Designing a minibinder against a PrcB C-terminal domain-containing protein from Flavobacteriia

Target sequence: MKNYIKTFSLLFLAISSLTLTTGCGGKKMDTPEKTFGLTSYYDVMLEGNNSNHENQEAIIVESEEAMQEMMAQINSTRKPGLKIPSVNFKKEALIFAYGGQKSTGGFSVEVTEVRNEKSLLHFNFELIKADGDMATMSITTPFKIIKVERDDKKITASF

Starting binder sequence: PRRRIFRNPALSLEIDDDGNVTLRFDPRNRLPERDVEEFRRVARRYGLEAEAEEYLRYLAARA

This is the structural model for those sequences.
Amino acid sequence: MKNYIKTFSLLFLAISSLTLTTGCGGKKMDTPEKTFGLTSYYDVMLEGNNSNHENQEAIIVESEEAMQEMMAQINSTRKPGLKIPSVNFKKEALIFAYGGQKSTGGFSVEVTEVRNEKSLLHFNFELIKADGDMATMSITTPFKIIKVERDDKKITASF
Amino acid sequence: PRRRIFRNPALSLEIDDDGNVTLRFDPRNRLPERDVEEFRRVARRYGLEAEAEEYLRYLAARA
Repeated sequence: MKNYIKTFSLLFLAISSLTLTTGCGGKKMDTPEKTFGLTSYYDVMLEGNNSNHENQEAIIVESEEAMQEMMAQINSTRKPGLKIPSVNFKKEALIFAYGGQKSTGGFSVEVTEVRNEKSLLHFNFELIKADGDMATMSITTPFKIIKVERDDKKITASF
Repeated sequence: PRRRIFRNPALSLEIDDDGNVTLRFDPRNRLPERDVEEFRRVARRYGLEAEAEEYLRYLAARA
């Protein structure tokens, strides 16, 4: 009796998988679409081109108070401001990765290495210029905010 | 010692004897389609299927 239902479910999932694999399209993103993230290590919460933070650095944020202060800086020139991430700081932390000030658009902050060790979870970031989009001439401060689970590990980050 | 269990200019996976995992990737490069099945096979062998499928979804979304 259940075999017929399970067979249909498997075929439906297979059909859905095939349609997903045939999907293609260029995307131009000013907000994250199903973000690049290894969900076993981090989730992208926010990213953009204007952080109001001019220095290149990665900052670990482990409290609601710290997150609110840093989001206030990011939102100080926005109307409306970006949505504040919902984070359980008992189990999670944020990394605010600031790419620094650039004289053009087309830069993004990307995670380029994840080192998962017994007592340490480390993230490397790089500032990446998109190939072929070189016409935008404006001052930008690209940034990315990721959420990570603590898992009783020290969280570190660098450029 | 660390072993590089998958090697490609776009992506490498390393694992050591203690089970520490290092994932390196260069967003400027793409994993060629001819290497996708090898990547899946290696990831499955080492219990990294979730990581592999997420990366492949990322590549598909950028195409």

All structures and outcomes described here are computed, and none has been measured in an experiment.

What happens when we mutate Glu54 to Ser in the binder's second helix? Predicted affinity rises sharply. The starting design has no reliable placement on the target, whereas Ser54 rests against target Thr39 and hydrogen bonds to the backbone of Gly37 and Thr39. An uncharged side chain may approach this loop more easily than glutamate can. This design becomes the incumbent, the best so far, on which the next mutation is made.

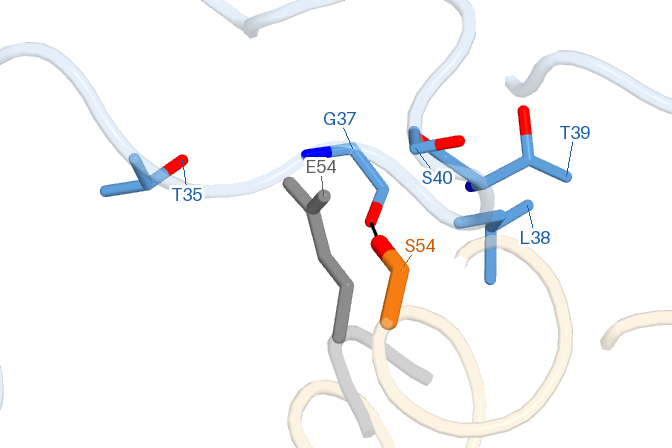
Glu54 to Ser near target Gly37 and Thr39, with the old side chain gray, the new one orange and target residues blue. In every panel, a dashed line is a polar contact in that particular model; some don't hold up in repeat predictions, and the text doesn't count them.

How about Phe25 to Pro, in the binder's third strand? The design is predicted to bind much worse. Phe25 lies against target Leu38, Thr39 and Thr112 and forms a backbone hydrogen bond with Thr112. Proline, which has no amide hydrogen, keeps only the packing on Thr112, and the binder shifts. We keep Phe25.

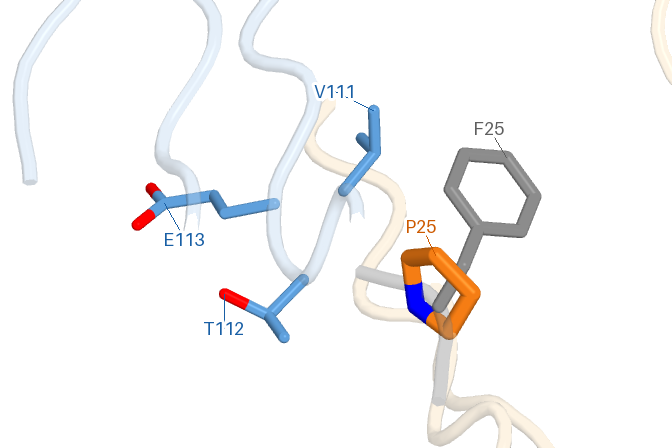
Phe25 to Pro beside target Val111, Thr112 and Glu113.

And if binder Phe25 goes to Tyr? The modelled interaction gets far weaker. The backbone bond to target Thr112 survives, but the ring packs on Val111 instead of Leu38, Thr39 and Thr112. The added hydroxyl may not fit where phenylalanine sits, and the incumbent stands.

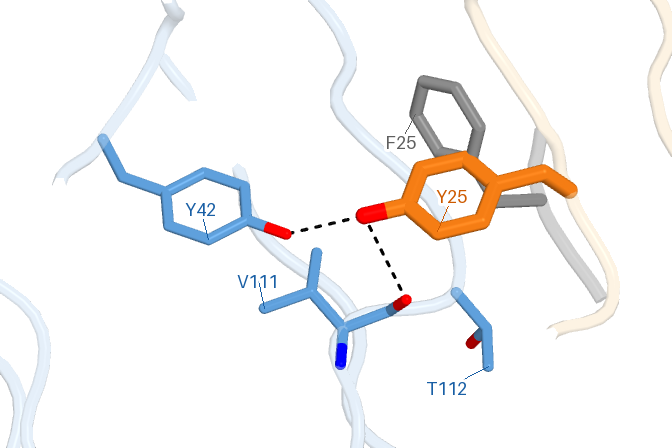
Phe25 to Tyr with target Tyr42, Val111 and Thr112.

What does binder Phe25 to Thr do? It is predicted to diminish binding greatly. Threonine retains the bond to target Thr112 and adds one to the Val111 backbone, but the ring's packing is gone and the binder moves. New salt bridges from binder Arg62 to target Glu47 and Glu110 evidently do not compensate, so Phe25 stays.

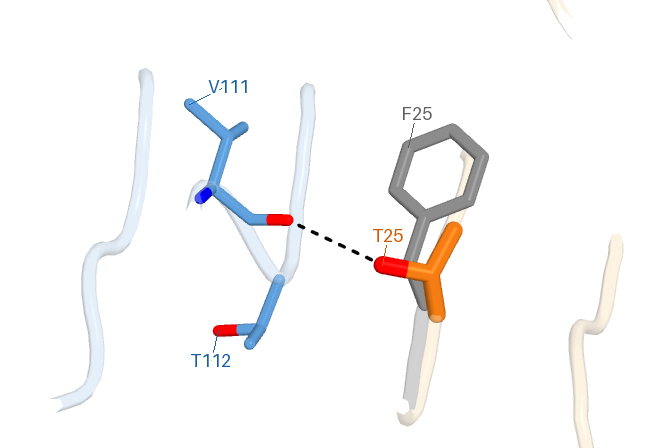
Phe25 to Thr next to target Val111 and Thr112.

Suppose we mutate binder Ser54 to Leu? Predicted affinity is about unchanged. The binder docks differently, with leucine against target Tyr41 and Tyr42 in place of serine's bonds to Gly37 and Thr39. Hydrophobic packing seems to offset the lost polar contacts, but with no gain we retain serine.

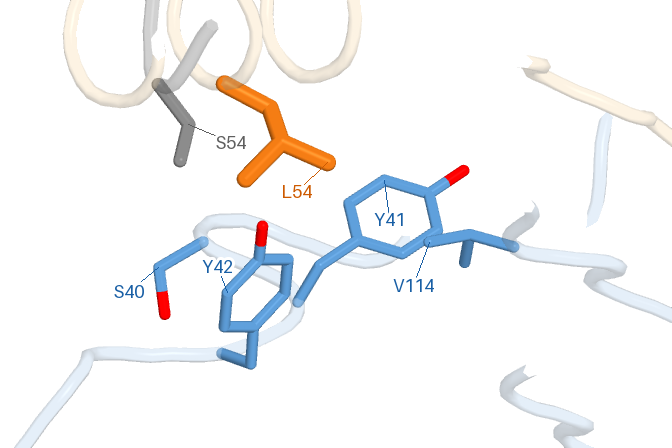
Ser54 to Leu near target Tyr41 and Tyr42.

What follows from Tyr58 to Leu, a turn further along the same helix? This is a much poorer predicted binder. Tyrosine packs against target Leu38, while leucine only grazes Tyr42. The binder shifts, and its Leu23 and Phe25 lose their hold on target Thr39, suggesting that the ring supports neighbouring contacts too. Tyr58 remains.

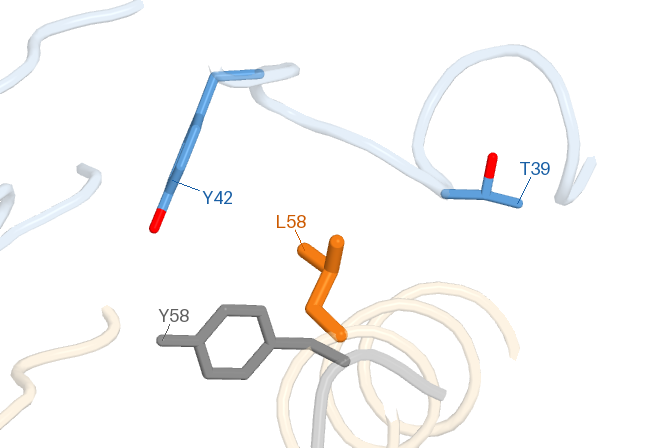
Tyr58 to Leu with target Thr39 and Tyr42.

Back on the binder's third strand, what comes of Val21 to Ser? The design is predicted to bind better. Both residues form the same backbone hydrogen bond with target Asn116, so the direct contact does not explain the gain, but the binder resettles. Its Gly19 now pairs with the backbone of target Phe36, and its Pro27 meets Thr112. Binder Phe25 leaves target Leu38 and picks up Val111. This is the new incumbent.

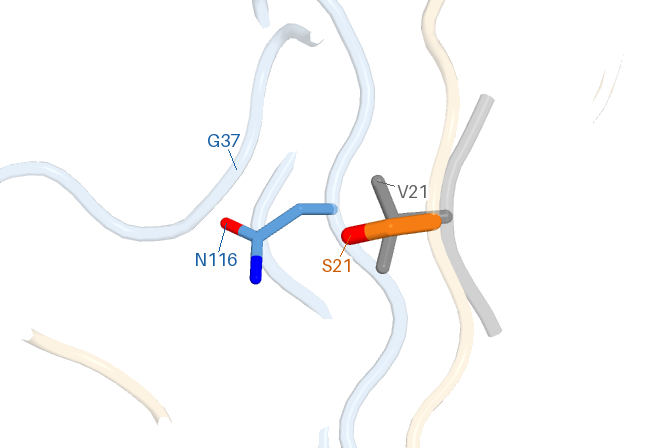
Val21 to Ser beside target Gly37 and Asn116.

How does Arg57 to Val fare in the binder's second helix? Predicted affinity falls steeply. Arginine forms a salt bridge with target Asp43 and a hydrogen bond to the Tyr42 backbone. Valine, short and nonpolar, can do neither, and lies against target Phe36 in a displaced pose. Losing that polar anchor probably accounts for the drop, and we keep Arg57.

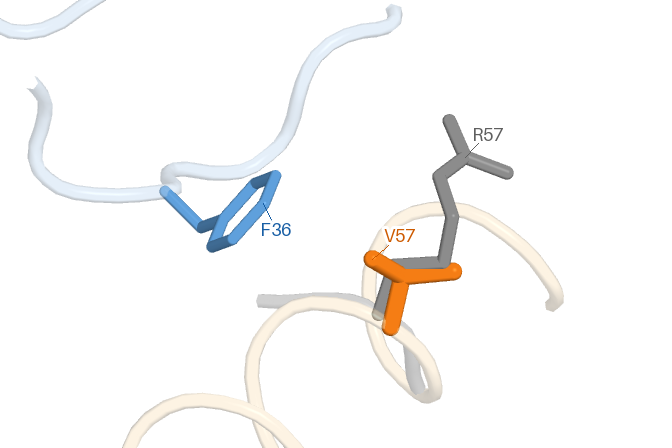
Arg57 to Val near target Phe36.

What if binder Ser21 becomes Ala? The modelled interaction gets much weaker. The backbone bond to target Asn116 persists, yet the binder slips, breaking the bonds from its Gly19 to target Phe36 and from its Tyr46 to target Thr35. Since serine outperforms both valine and alanine, its hydroxyl may matter, although no contact shows how. Serine stays.

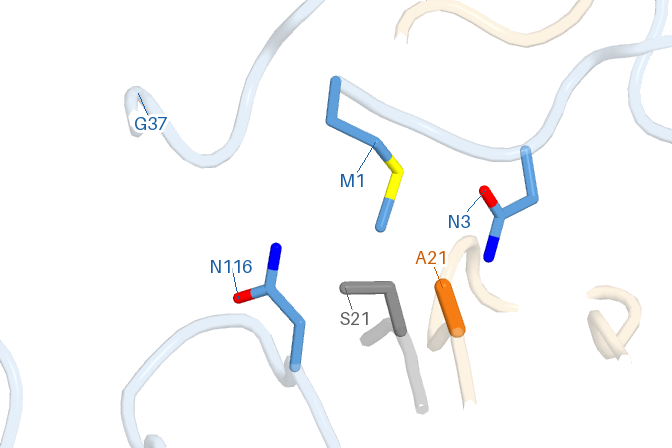
Ser21 to Ala with target Gly37 and Asn116.

What is the effect of Leu48 to Tyr, early in the binder's second helix? The mutation is predicted to diminish binding severely. Leucine sits against target Gly37, whereas tyrosine finds no lasting partner. The pose changes, again breaking the bonds to target Phe36 and Thr35. The ring may be too bulky to lie against this loop, and the incumbent holds.

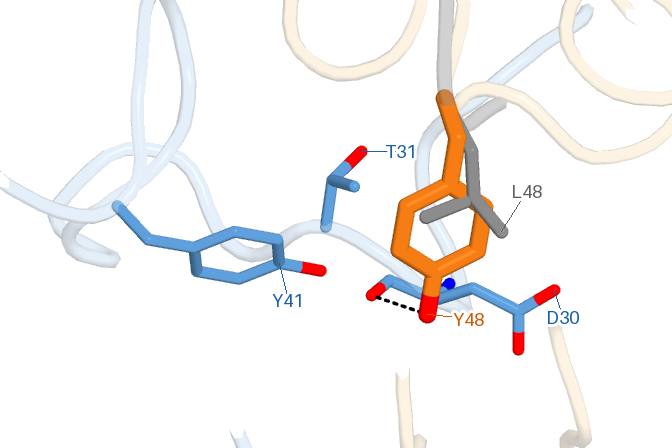
Leu48 to Tyr with target Asp30, Thr31 and Tyr41.

Now consider binder Ser54 to Thr: what does an extra methyl group do? The design is predicted to bind far worse. In the incumbent's present pose, serine packs on target Tyr42 and hydrogen bonds to its backbone. Threonine touches Tyr41 and Tyr42 but bonds to the Ser40 backbone instead, and binder Tyr46 lets go of target Thr35. The branch may redirect the hydroxyl, so we stay with serine.

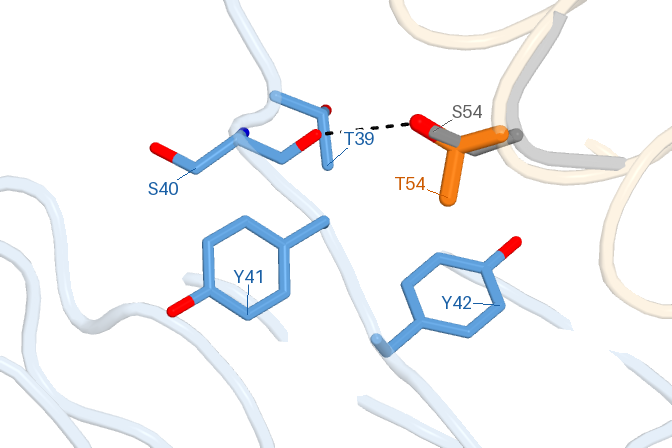
Ser54 to Thr along target Thr39, Ser40, Tyr41 and Tyr42.

Where does binder Phe25 to Trp take us? Predicted affinity falls a long way. Tryptophan keeps phenylalanine's contacts with target Val111 and Thr112, reaches Tyr42 and Val114, and hydrogen bonds to the Val111 backbone. But the binder moves and loses its bonds to target Phe36 and Thr35. The larger ring apparently gains local contact at the expense of the overall fit, and it is not kept.

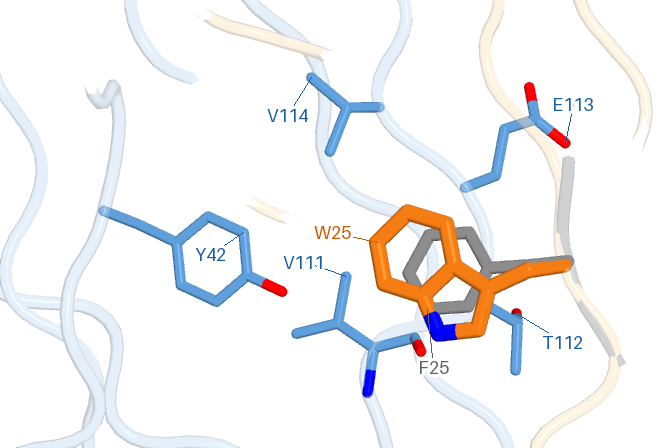
Phe25 to Trp among target Tyr42, Val111, Thr112 and Val114.

What about binder Ser54 to Val? The result is a poorer predicted binder. Valine packs on target Leu38, Thr39 and Tyr41 but has no hydroxyl for the Tyr42 backbone. As the pose shifts, binder Arg57 loses its salt bridge to target Asp43. Leucine was tolerated in an earlier pose, so the trouble with valine and threonine may be branching close to the backbone rather than size. Ser54 remains.

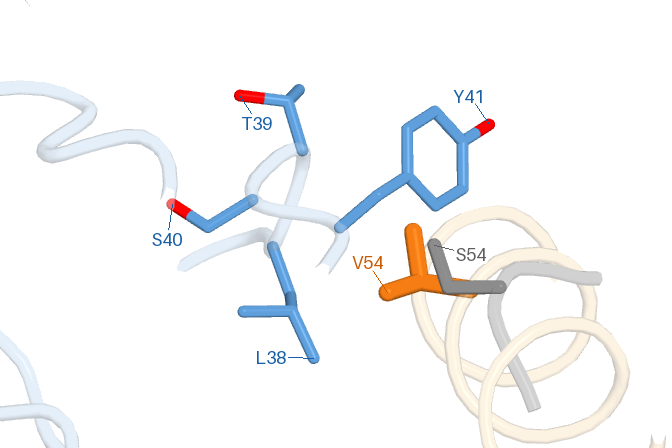
Ser54 to Val near target Leu38, Thr39 and Tyr41.

What does binder Phe25 to Pro do now that Ser21 is present? It is predicted to boost binding. Proline again keeps the packing on target Thr112 and gives up the backbone bond, along with the Val111 contact. This time the pose holds, binder Arg28 gains a salt bridge to target Glu126, and binder Ala61 meets target Val44. The ring may have become dispensable once it stopped resting on target Leu38 and Thr39, a reminder that a mutation's effect depends on its background. This design becomes the incumbent.

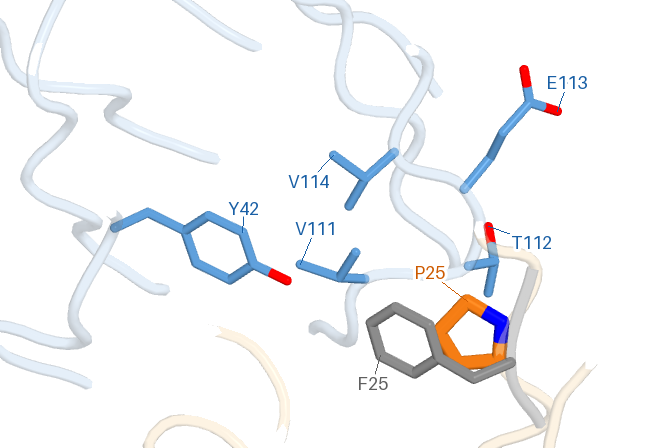
Phe25 to Pro with target Val111, Thr112 and Glu113.

What happens with Gly47 to Ile, in the loop between the binder's helices? The modelled interaction gets drastically weaker. Glycine just brushes target Thr35 and Gly37, and with isoleucine the binder can no longer be placed with confidence. The loop may need glycine's backbone freedom, or there may be no room for a side chain. We keep Gly47.

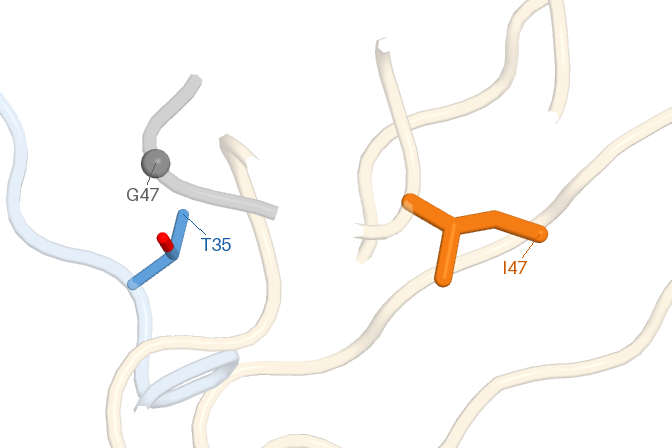
Gly47 to Ile beside target Thr35.

And Leu23 to Val, in the binder's third strand? The design is predicted to bind much worse. Either residue forms a backbone hydrogen bond with target Val114, but with valine the pose shifts, parting binder Ala50 from target Thr39 and binder Arg57 from target Asp43. Leucine may help position the helix, though its own target contact does not show this. Leu23 stays.

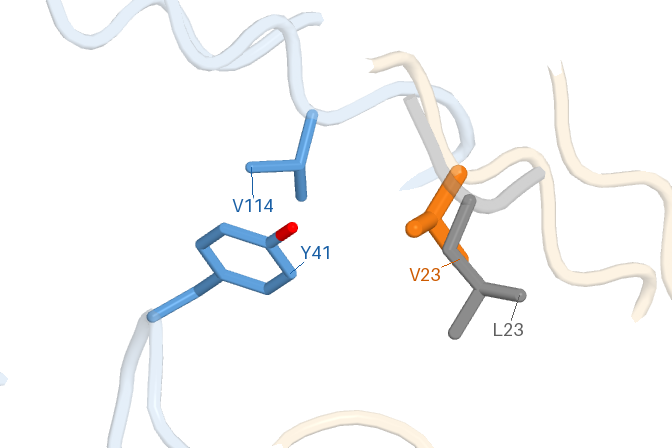
Leu23 to Val near target Tyr41 and Val114.

The best design overall therefore carries Glu54 to Ser, Val21 to Ser and Phe25 to Pro. It is a far better predicted binder than the start, with a confidently modelled interface.

Final binder sequence: PRRRIFRNPALSLEIDDDGNSTLRPDPRNRLPERDVEEFRRVARRYGLEAEAESYLRYLAARA

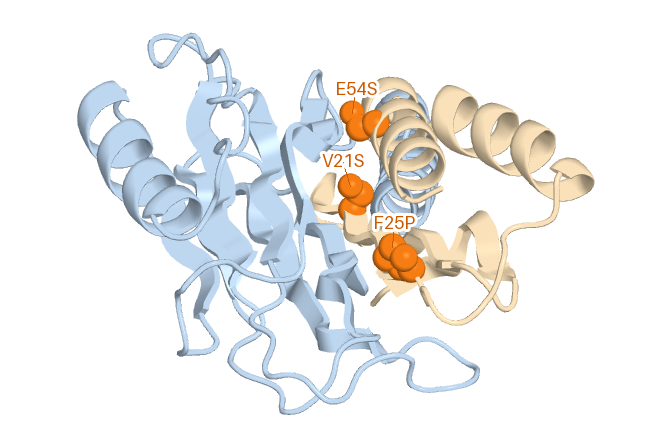
The whole final complex, with the target pale blue, the binder pale orange and side chains that differ from the start as orange spheres.

So what does this target want? The predictions favor a binder strand that pairs with the target's backbone, joining Gly19 to target Phe36, Ser21 to Asn116 and Leu23 to Val114. They prefer small, polar serine at binder position 21 and the longer hydrophobic leucine at 23. Proline at 25, resting on target Thr112, is favored only in the design that already has Ser21. Nearby, binder Arg24 and Arg28 form salt bridges with target Glu113 and Glu126, although neither was varied.

On the binder's second helix, the predictions favor serine at 54 to bond with the target's Tyr42 backbone and a long, positive arginine at 57 to reach Asp43. Position 58 suits tyrosine, which in the final design packs among target Val44, Val111, Lys144 and Ile146 and hydrogen bonds to Glu110 and the Val111 backbone. Binder Gly47 and Leu48 are best left as they are. The predictions argue against glutamate or beta-branched residues at 54, larger rings or threonine at 25, and extra bulk at 47 or 48, and they give little reward to new local contacts that displace the rest of the binder.